Side-chain requirements for an antibody Fv against a CBS domain-containing protein

The site on this CBS domain-containing protein from Nitrososphaerota posed a problem of mixed chemistry. Its loops and strands set nonpolar side chains among acidic and basic ones, so a binder had to cover greasy surface without stranding nearby charges. All structures and binding outcomes described here were computed predictions, and none came from an assay.

Target sequence: MAQIRDIMEKNVITIEHNKTALDAARLISEKDVSFLVIMKNDSPVGVLSESDFVKRLAANDKKASAVIISEIMSSKFRWVEPETELEDAIQKMLNNNIRRLVILDDGKLVGVITQTDLTGFLRDKLLVDKTIQNIQKN

Starting Fv: VH: QVQLQQSGAELMKPGASVKISCKATGYTFTNLFIAWVKQRPGHGLEWIGEILPSDGETNYNEKFKGKATFTADTSSNTAYMQLSSLTSEDSAVYYCARGFNFDEIFRYWGQGTTLTVSS VL: DIQMTQTTSSLSASLGDRVTISCRASQDIDDELNWYQQKPDGTVKLLIYYADSLASGVPSRFSGSGSGTDYSLTISNLEQEDIATYFCQQAYDDPPTFGGGTKLEIK

A model of the two together, with the target as the first chain:
């Protein structure tokens, strides 16, 4: 059975909770990611997405340099264990309209997964399945 | 393997204080909240509060402010809860549990410590 | 504080049965609902988090469902080891609060 650890992004981009929203925006832009995991020392304490910037910064006409990440982050975030079966994780994301999951191994940040990551996996699986069909016909 | 090992049962007189310990093994003690939970027959489970050992940050249920005090010793990987001015209402089983900073999903639990307060 | 209500305090069932334990919150808790099992010896473990996510190491005969204010834990194919008290707990708002528990007994 495929597990979420098999497809999760292990290079998780993080930032400390007491940095500014500007620092976070620059990091998102530099790393070309759609969200960050927010840390307090070694502990994940939240997530900060592009929509959080829209909802809690831009929509309130706040300057990014004057706002601390913990003021705009989502402190409640969905996570699963790396052993979670991939189909179960997909169902949870779709059923709960979750675009991103944080992967925690006994509280330790080990990965993230997005709906974009799932789309890529499903496309690659379809290509593999078509290749197997072609081999079996030949 | 993660384990939370609590100190043994306590028999106390009203008005005394008691300190219950919770020793953590199998993970990095400083990185995760340790929560404390009270279980009294007929009253279910009550969250008392939590401590983050790395900086000593505490969050207390208002109901237990002044009753419970949390500390942590990072050199021994042990969290403590002190209960003061004991009454019969403090007779309960007390658990430590390990949670996350904001999710309060208690994945691991200590074995429980029975406190009996009688005159 | 958010009140969590488990109306059924005790439930009897036979081995192999399908049982459902209900939990109601005093307000919408946005699926931030966990289920715990407490064995007769006092041992507590997490079964379900986020209303329907099965914790690692928990048998697949356990499942969670519900949304808003109404949540359920279902045990299919009841086994002897499932004799326990089951608690729901909300993680939506501080302080986290627990239901009163449902004690499951085998007939």
């Amino acid at each position: 059975m495929a597990q979420i650890r098999d497809i999760m992004e292990k290079n998780v981009i993080t930032i400390e909770h007491n940095k500014t929203a500007l620092d976070a925006a620059r990091l998102i832009s530099e790393k070309d990611v759609s969200f960050l995991v927010i840390m307090k020392n070694d502990s994940p304490v939240g997530v900060l997405s592009e929509s959080d910037f829209v909802k809690r910064l831009a929509a309130n006409d706040k300057k990014a340099s004057a706002v601390i990440i913990s003021e705009i982050m989502s402190s409640k975030f969905r996570w699963v264990e790396p052993e979670t079966e991939l189909e179960d994780a997909i169902q949870k994301m779709l059923n709960n309209n979750i675009r991103r999951l944080v992967i925690l191994d006994d509280g330790k940040l080990v990965g993230v997964i997005t709906q974009t990551d799932l789309t890529g996996f499903l496309r690659d699986k379809l290509l593999v399945d078509k290749t197997i069909q072609n081999i079996q016909k030949n | 393997q993660v384990q939370l090992q609590q100190s043994g049962a306590e028999l106390m007189k009203p008005g005394a204080s008691v300190k219950i310990s919770c020793k953590a093994t199998g993970y990095t003690f400083t990185n995760l909240f340790i929560a404390w939970v009270k279980q009294r027959p007929g009253h279910g489970l009550e969250w008392i509060g939590e401590i983050l050992p790395s900086d000593g940050e505490t969050n207390y249920n208002e109901k237990f402010k002044g009753k419970a005090t949390f500390t942590a010793d990072t050199s021994s990987n042990t969290a403590y809860m002190q209960l003061s001015s004991l009454t019969s209402e403090d007779s309960a089983v007390y658990y430590c549990a390990r949670g996350f900073n904001f999710d309060e999903i208690f994945r691991y639990w200590g074995q429980g410590t029975t406190l009996t307060v009688s005159s | 504080d958010i009140q969590m209500t488990q109306t059924t305090s005790s439930l009897s069932a036979s081995l192999g049965d399908r049982v459902t334990i209900s939990c109601r919150a005093s307000q919408d808790i946005d699926d931030e609902l966990n289920w715990y099992q407490q064995k007769p010896d006092g041992t507590v473990k997490l079964l379900i988090y986020y209303a329907d996510s099965l914790a690692s190491g928990v048998p697949s005969r356990f499942s969670g469902s519900g949304s808003g204010t109404d949540y359920s834990l279902t045990i299919s194919n009841l086994e002897q080891e499932d004799i326990a008290t089951y608690f729901c707990q909300q993680a939506y708002d501080d302080p986290p609060t627990f239901g009163g528990g449902t004690k499951l007994e085998i007939k």

Binder residues carry the prefix H: (heavy chain) or L: (light chain), and target residues carry none. Numbering is sequential along each chain and follows no antibody scheme. A script chose the replacements, making each mutant from the running best, which at first was the starting Fv.

L:S53N, in CDR-L2, pushed predicted binding upward. The serine had only grazed the helical residue K92, whereas the longer asparagine packed against it and formed a hydrogen bond, as suits an amide beside a lysine. Nearby, L:Y49 gained contact with V80 and a hydrogen bond to the E81 backbone, although H:E57 lost its salt bridge to K40. The gain may therefore have reflected better seating of the light chain as much as the bond to K92. The replacement was carried forward.

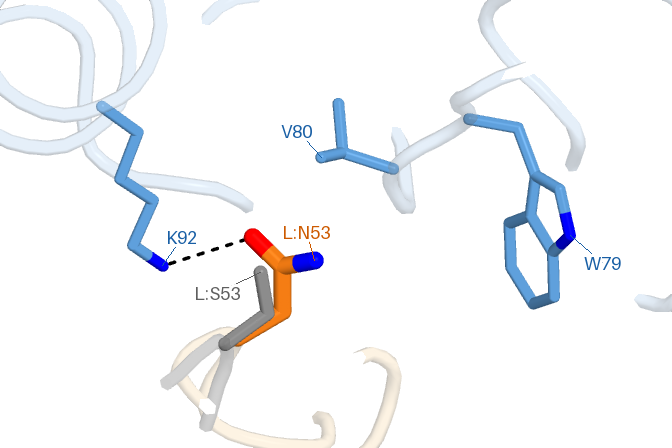
L:S53N near W79, V80 and K92, with the old side chain in gray, the new one in orange and target residues in blue. In every panel, a dashed line is a polar contact in that particular model; the text goes by what most predictions agree on, which may be fewer bonds.

With H:F100S, in CDR-H3, the binder was predicted to rank far below the running best. The phenylalanine had lain against W79, D106 and G107, and the mutant could not be placed reliably on the target. A small polar serine presumably could not fill the space between these loops. Phenylalanine was retained.

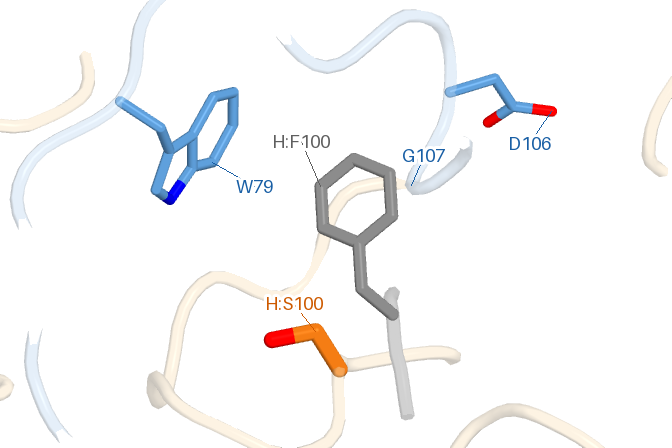
H:F100S with W79, D106 and G107.

The next change was H:F100R/H:F102H/L:Y49W, and its computed effect was a much looser hold, with no dependable binding geometry. All three original rings had touched W79. H:F102 had also lain against P44, F77 and L104, a nonpolar patch that would probably suit histidine less well, while the framework residue L:Y49 had bonded to the E81 backbone. The loss could not be assigned to any one replacement, and none was kept.

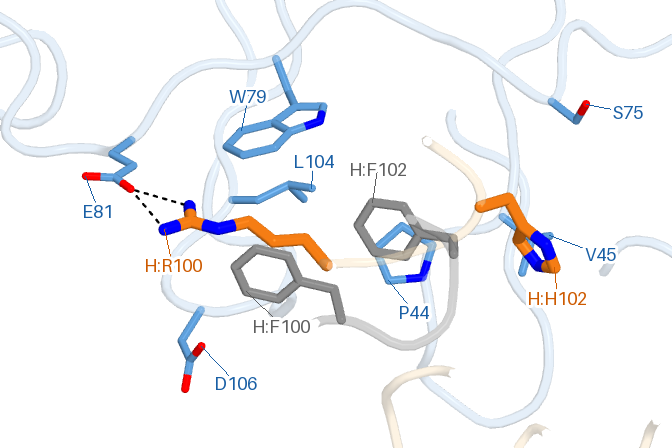
H:F100R/H:F102H amid P44, V45, W79, E81, L104 and D106.

With L:S56T, in CDR-L2, the modelled binder appeared to bind more tightly. The serine had bonded to E81 through its own backbone. Threonine kept that bond, added side-chain hydrogen bonds to E81 and E83, and packed against E83. Its methyl group may have supplied surface while steering the hydroxyl toward the carboxylates. This mutant became the running best.

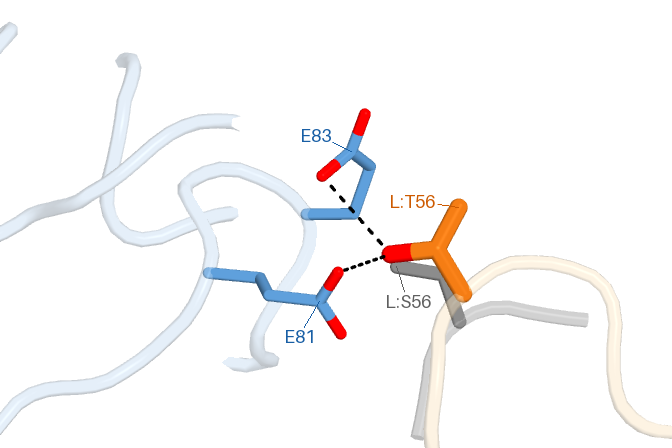
L:S56T beside E81 and E83.

For H:L32I, in CDR-H1, the predicted consequence for complex formation was a loss. Neither isomer touched the target consistently, but the neighbors shifted. H:N31 gained a backbone bond to S43, and H:F100 traded packing on G107 for a backbone bond to it and contact with E81. H:N101 lost its bond to S43, and H:F102 left P44. Branching closer to the backbone may have disturbed the heavy-chain loops, though these mixed changes did not clearly explain the result. Leucine stayed.

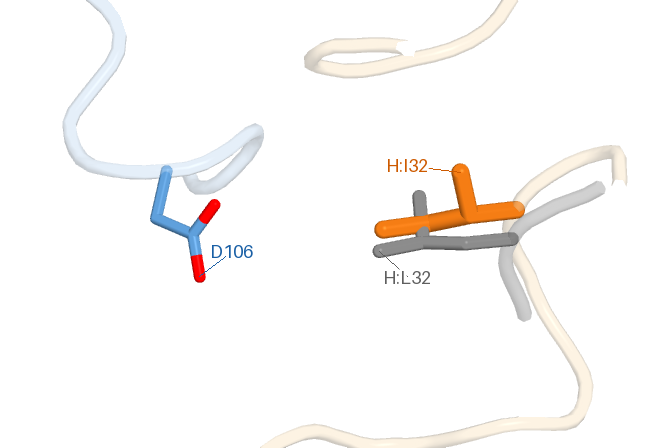
H:L32I with D106.

With H:I105L/L:Y49F, the binder held the target less firmly in the model. Leucine in CDR-H3 packed against W79 just as isoleucine had. Phenylalanine still touched W79 and E81 but, lacking the hydroxyl, lost the bond to the E81 backbone, along with the V80 contact. That was the likelier cause, although the replacements were not separated. Both were dropped.

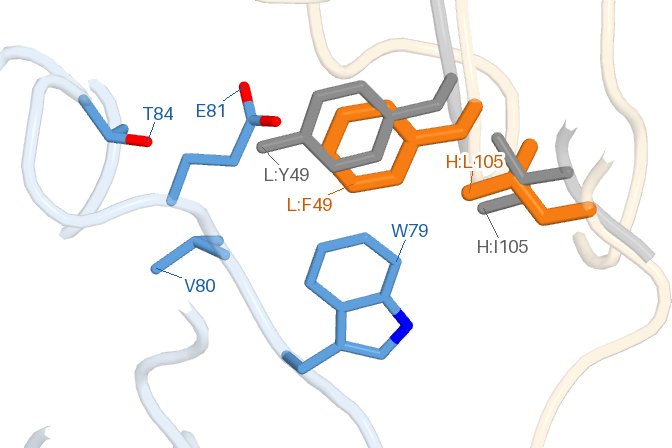
L:Y49F/H:I105L near W79, V80, E81 and T84.

H:F100Y/H:N101L, in CDR-H3, raised predicted binding. Tyrosine kept the ring against D106 and G107 and added a hydrogen bond to D106, while losing contact with W79. Leucine gave up the asparagine's bond to S43 but packed across K40, S43 and V45, a strand surface that offers nonpolar carbon despite its polar groups. Either replacement could have contributed, and both entered the running best.

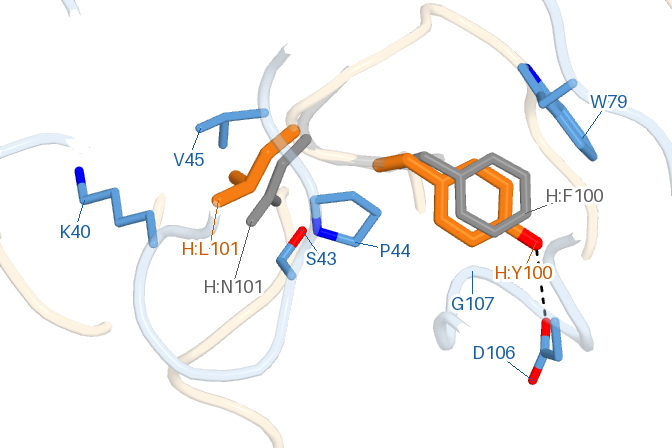
H:F100Y/H:N101L with K40, S43, P44, V45, W79, D106 and G107.

H:F29S/L:D52T placed the binder far below the running best in predicted binding, and no trustworthy complex emerged. H:F29, in CDR-H1, had made no lasting target contact, whereas L:D52, in CDR-L2, had formed a salt bridge with K92. Removing that negative charge was the more direct explanation, but the pair did not isolate it. The mutant was set aside.

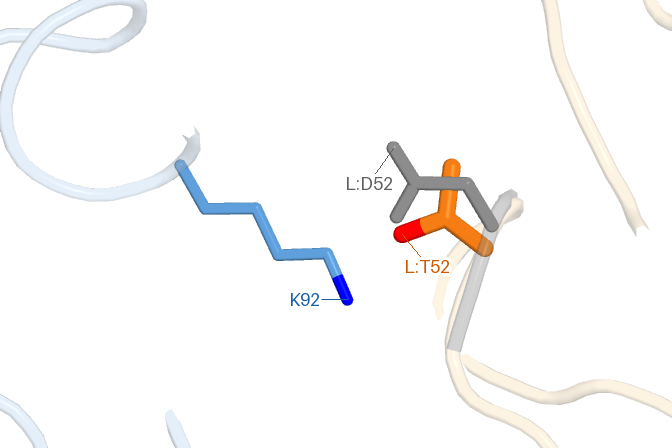
L:D52T beside K92, with the mutant laid onto the earlier design's pose.

The single change L:Y49I made the computed hold much looser and left the binder's position uncertain. Tyrosine had covered W79, V80 and E81 while bonding to the E81 backbone. Isoleucine offered neither a flat ring nor a hydroxyl, suggesting that hydrophobicity alone was insufficient here. Tyrosine remained.

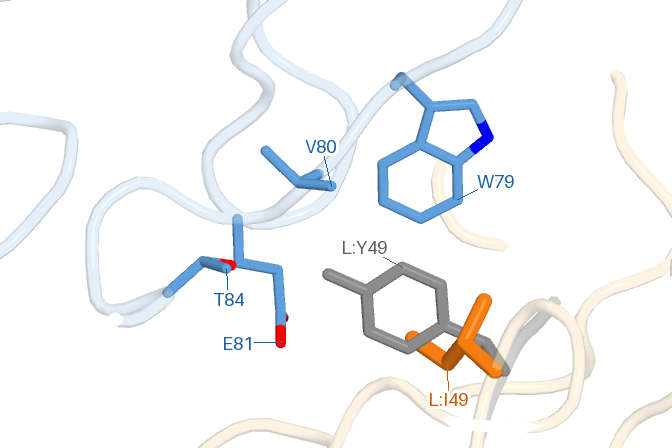
L:Y49I near W79, V80, E81 and T84, overlaid on the earlier design's pose.

With H:D103T/L:Y49K, predicted binding appeared far weaker, without a credible docking arrangement. H:D103, in CDR-H3, had hydrogen-bonded to W79, a role well suited to a carboxylate facing an indole NH. Lysine might in principle have paired with E81, but it removed the ring that covered W79. Their separate effects were unknown, and neither was adopted.

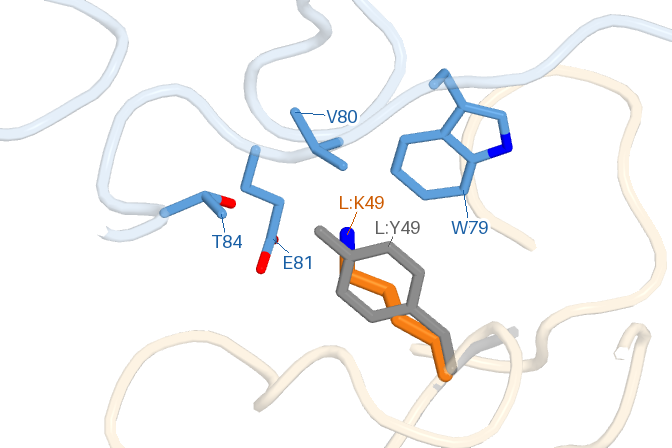
L:Y49K with W79, V80, E81 and T84, superimposed on the earlier design's pose.

For L:E32W, in CDR-L1, the modelled consequence was a large loss of binding. Glutamate had both packed against K76 and formed a salt bridge with it. Tryptophan preserved only the packing, which suggested that bulk could not substitute for a complementary charge. Glutamate was kept.

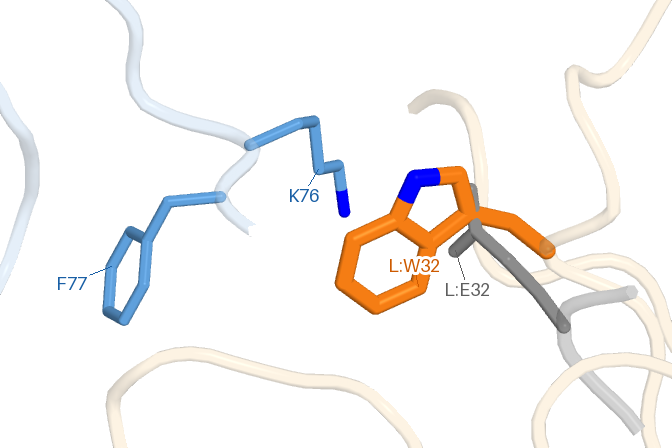
L:E32W beside K76 and F77.

With H:L32P/H:Y100W/L:Y49F, the binder was predicted to hold the target far less firmly, and its placement was unreliable. H:L32 had only brushed S43, but proline could have distorted its loop. The other replacements removed the hydroxyls that bonded to D106 and the E81 backbone. L:Y49F had earlier been part of a milder loss, so the heavy-chain replacements probably added to the damage. The running best was unchanged.

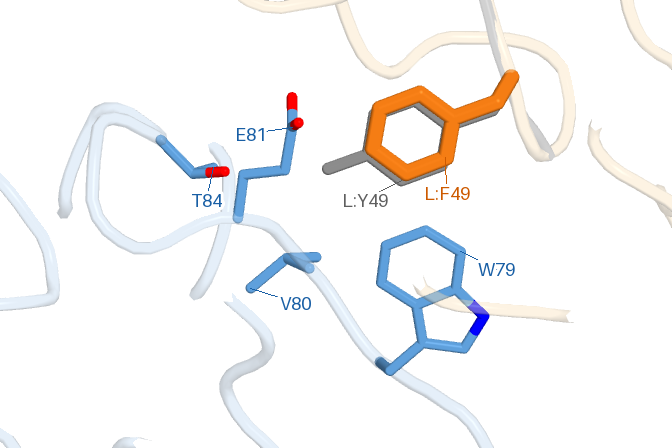
L:Y49F near W79, V80, E81 and T84, shown on the earlier design's pose.

H:F29S/H:I105T/L:A91I moved computed binding upward. The new serine hydrogen-bonded to D42, threonine still packed against W79, and isoleucine in CDR-L3 skirted K76 as alanine had. In addition, H:N31 bonded to the K40 backbone, H:Y100 reached W79, and L:D52 packed against K92. No single replacement could be credited, but the tolerance of H:F29S here pointed further toward L:D52T as the cause of the earlier loss. All three were carried forward.

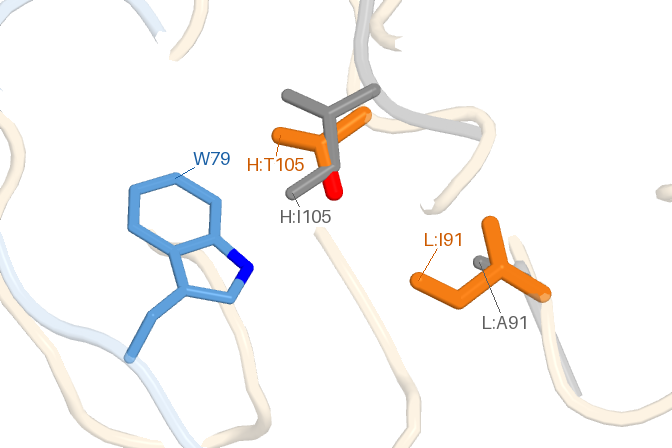
H:I105T/L:A91I with W79.

With H:F33V/L:N53T, the binder was predicted to rank above the running best. Neither residue at H:33, in CDR-H1, had steady target contact. Threonine gave up the asparagine's bond to K92 and only lightly touched R78, V80 and K92, so that bond was evidently dispensable in this setting. H:T30 gained a bond to D42 and H:R98 one to the D106 backbone, while H:N31 lost its K40 bond and both H:Y100 and L:Y50 left W79. These offsetting shifts did not clearly explain the gain. Both replacements were kept.

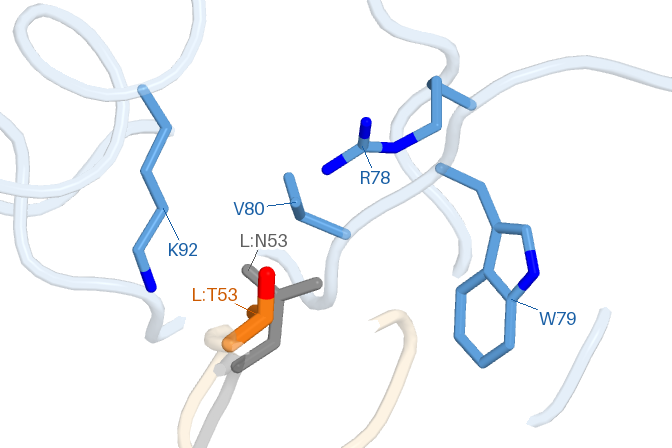
L:N53T near R78, W79, V80 and K92.

This mutant was the best overall, with a confidently modelled interface and far better predicted binding than the starting Fv. Relative to the start, it carried H:F29S/H:F33V/H:F100Y/H:N101L/H:I105T/L:S53T/L:S56T/L:A91I.

Final Fv: VH: QVQLQQSGAELMKPGASVKISCKATGYTSTNLVIAWVKQRPGHGLEWIGEILPSDGETNYNEKFKGKATFTADTSSNTAYMQLSSLTSEDSAVYYCARGYLFDETFRYWGQGTTLTVSS VL: DIQMTQTTSSLSASLGDRVTISCRASQDIDDELNWYQQKPDGTVKLLIYYADTLATGVPSRFSGSGSGTDYSLTISNLEQEDIATYFCQQIYDDPPTFGGGTKLEIK

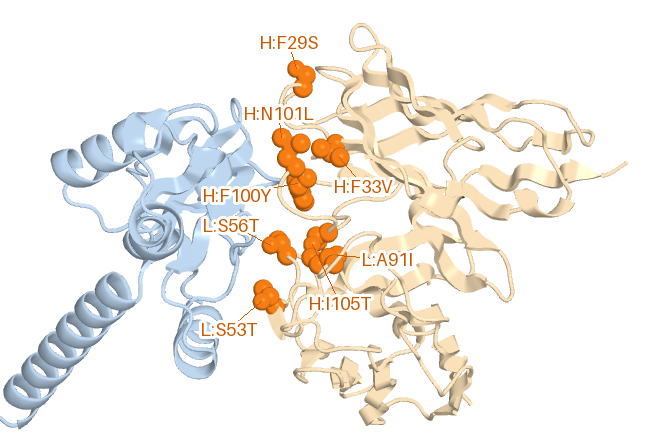
The whole final complex, with the target in pale blue, the binder in pale orange and side chains that differ from the start as orange spheres.

Overall, the predictions favored an aromatic core around W79, ringed by matched polar groups. The best-supported needs were tyrosine at L:49 for W79 and the E81 backbone, phenylalanine or tyrosine at H:100 against D106 and G107, an acid at L:32 for K76, and threonine at L:56 beside E81 and E83. With less direct evidence, they favored leucine at H:101 over S43 and V45, phenylalanine at H:102 on the P44, F77 and L104 patch, and aspartates at H:103 for W79 and L:52 near K92. The final model also paired H:E57 with K40, H:R98 with D106 and H:R107 with E81, though these positions were never varied. The predictions argued against removing the rings at H:100 or L:49, trading the acid facing K76 for bulk, or altering H:L32, where even an isomer that made no steady contact lowered computed binding.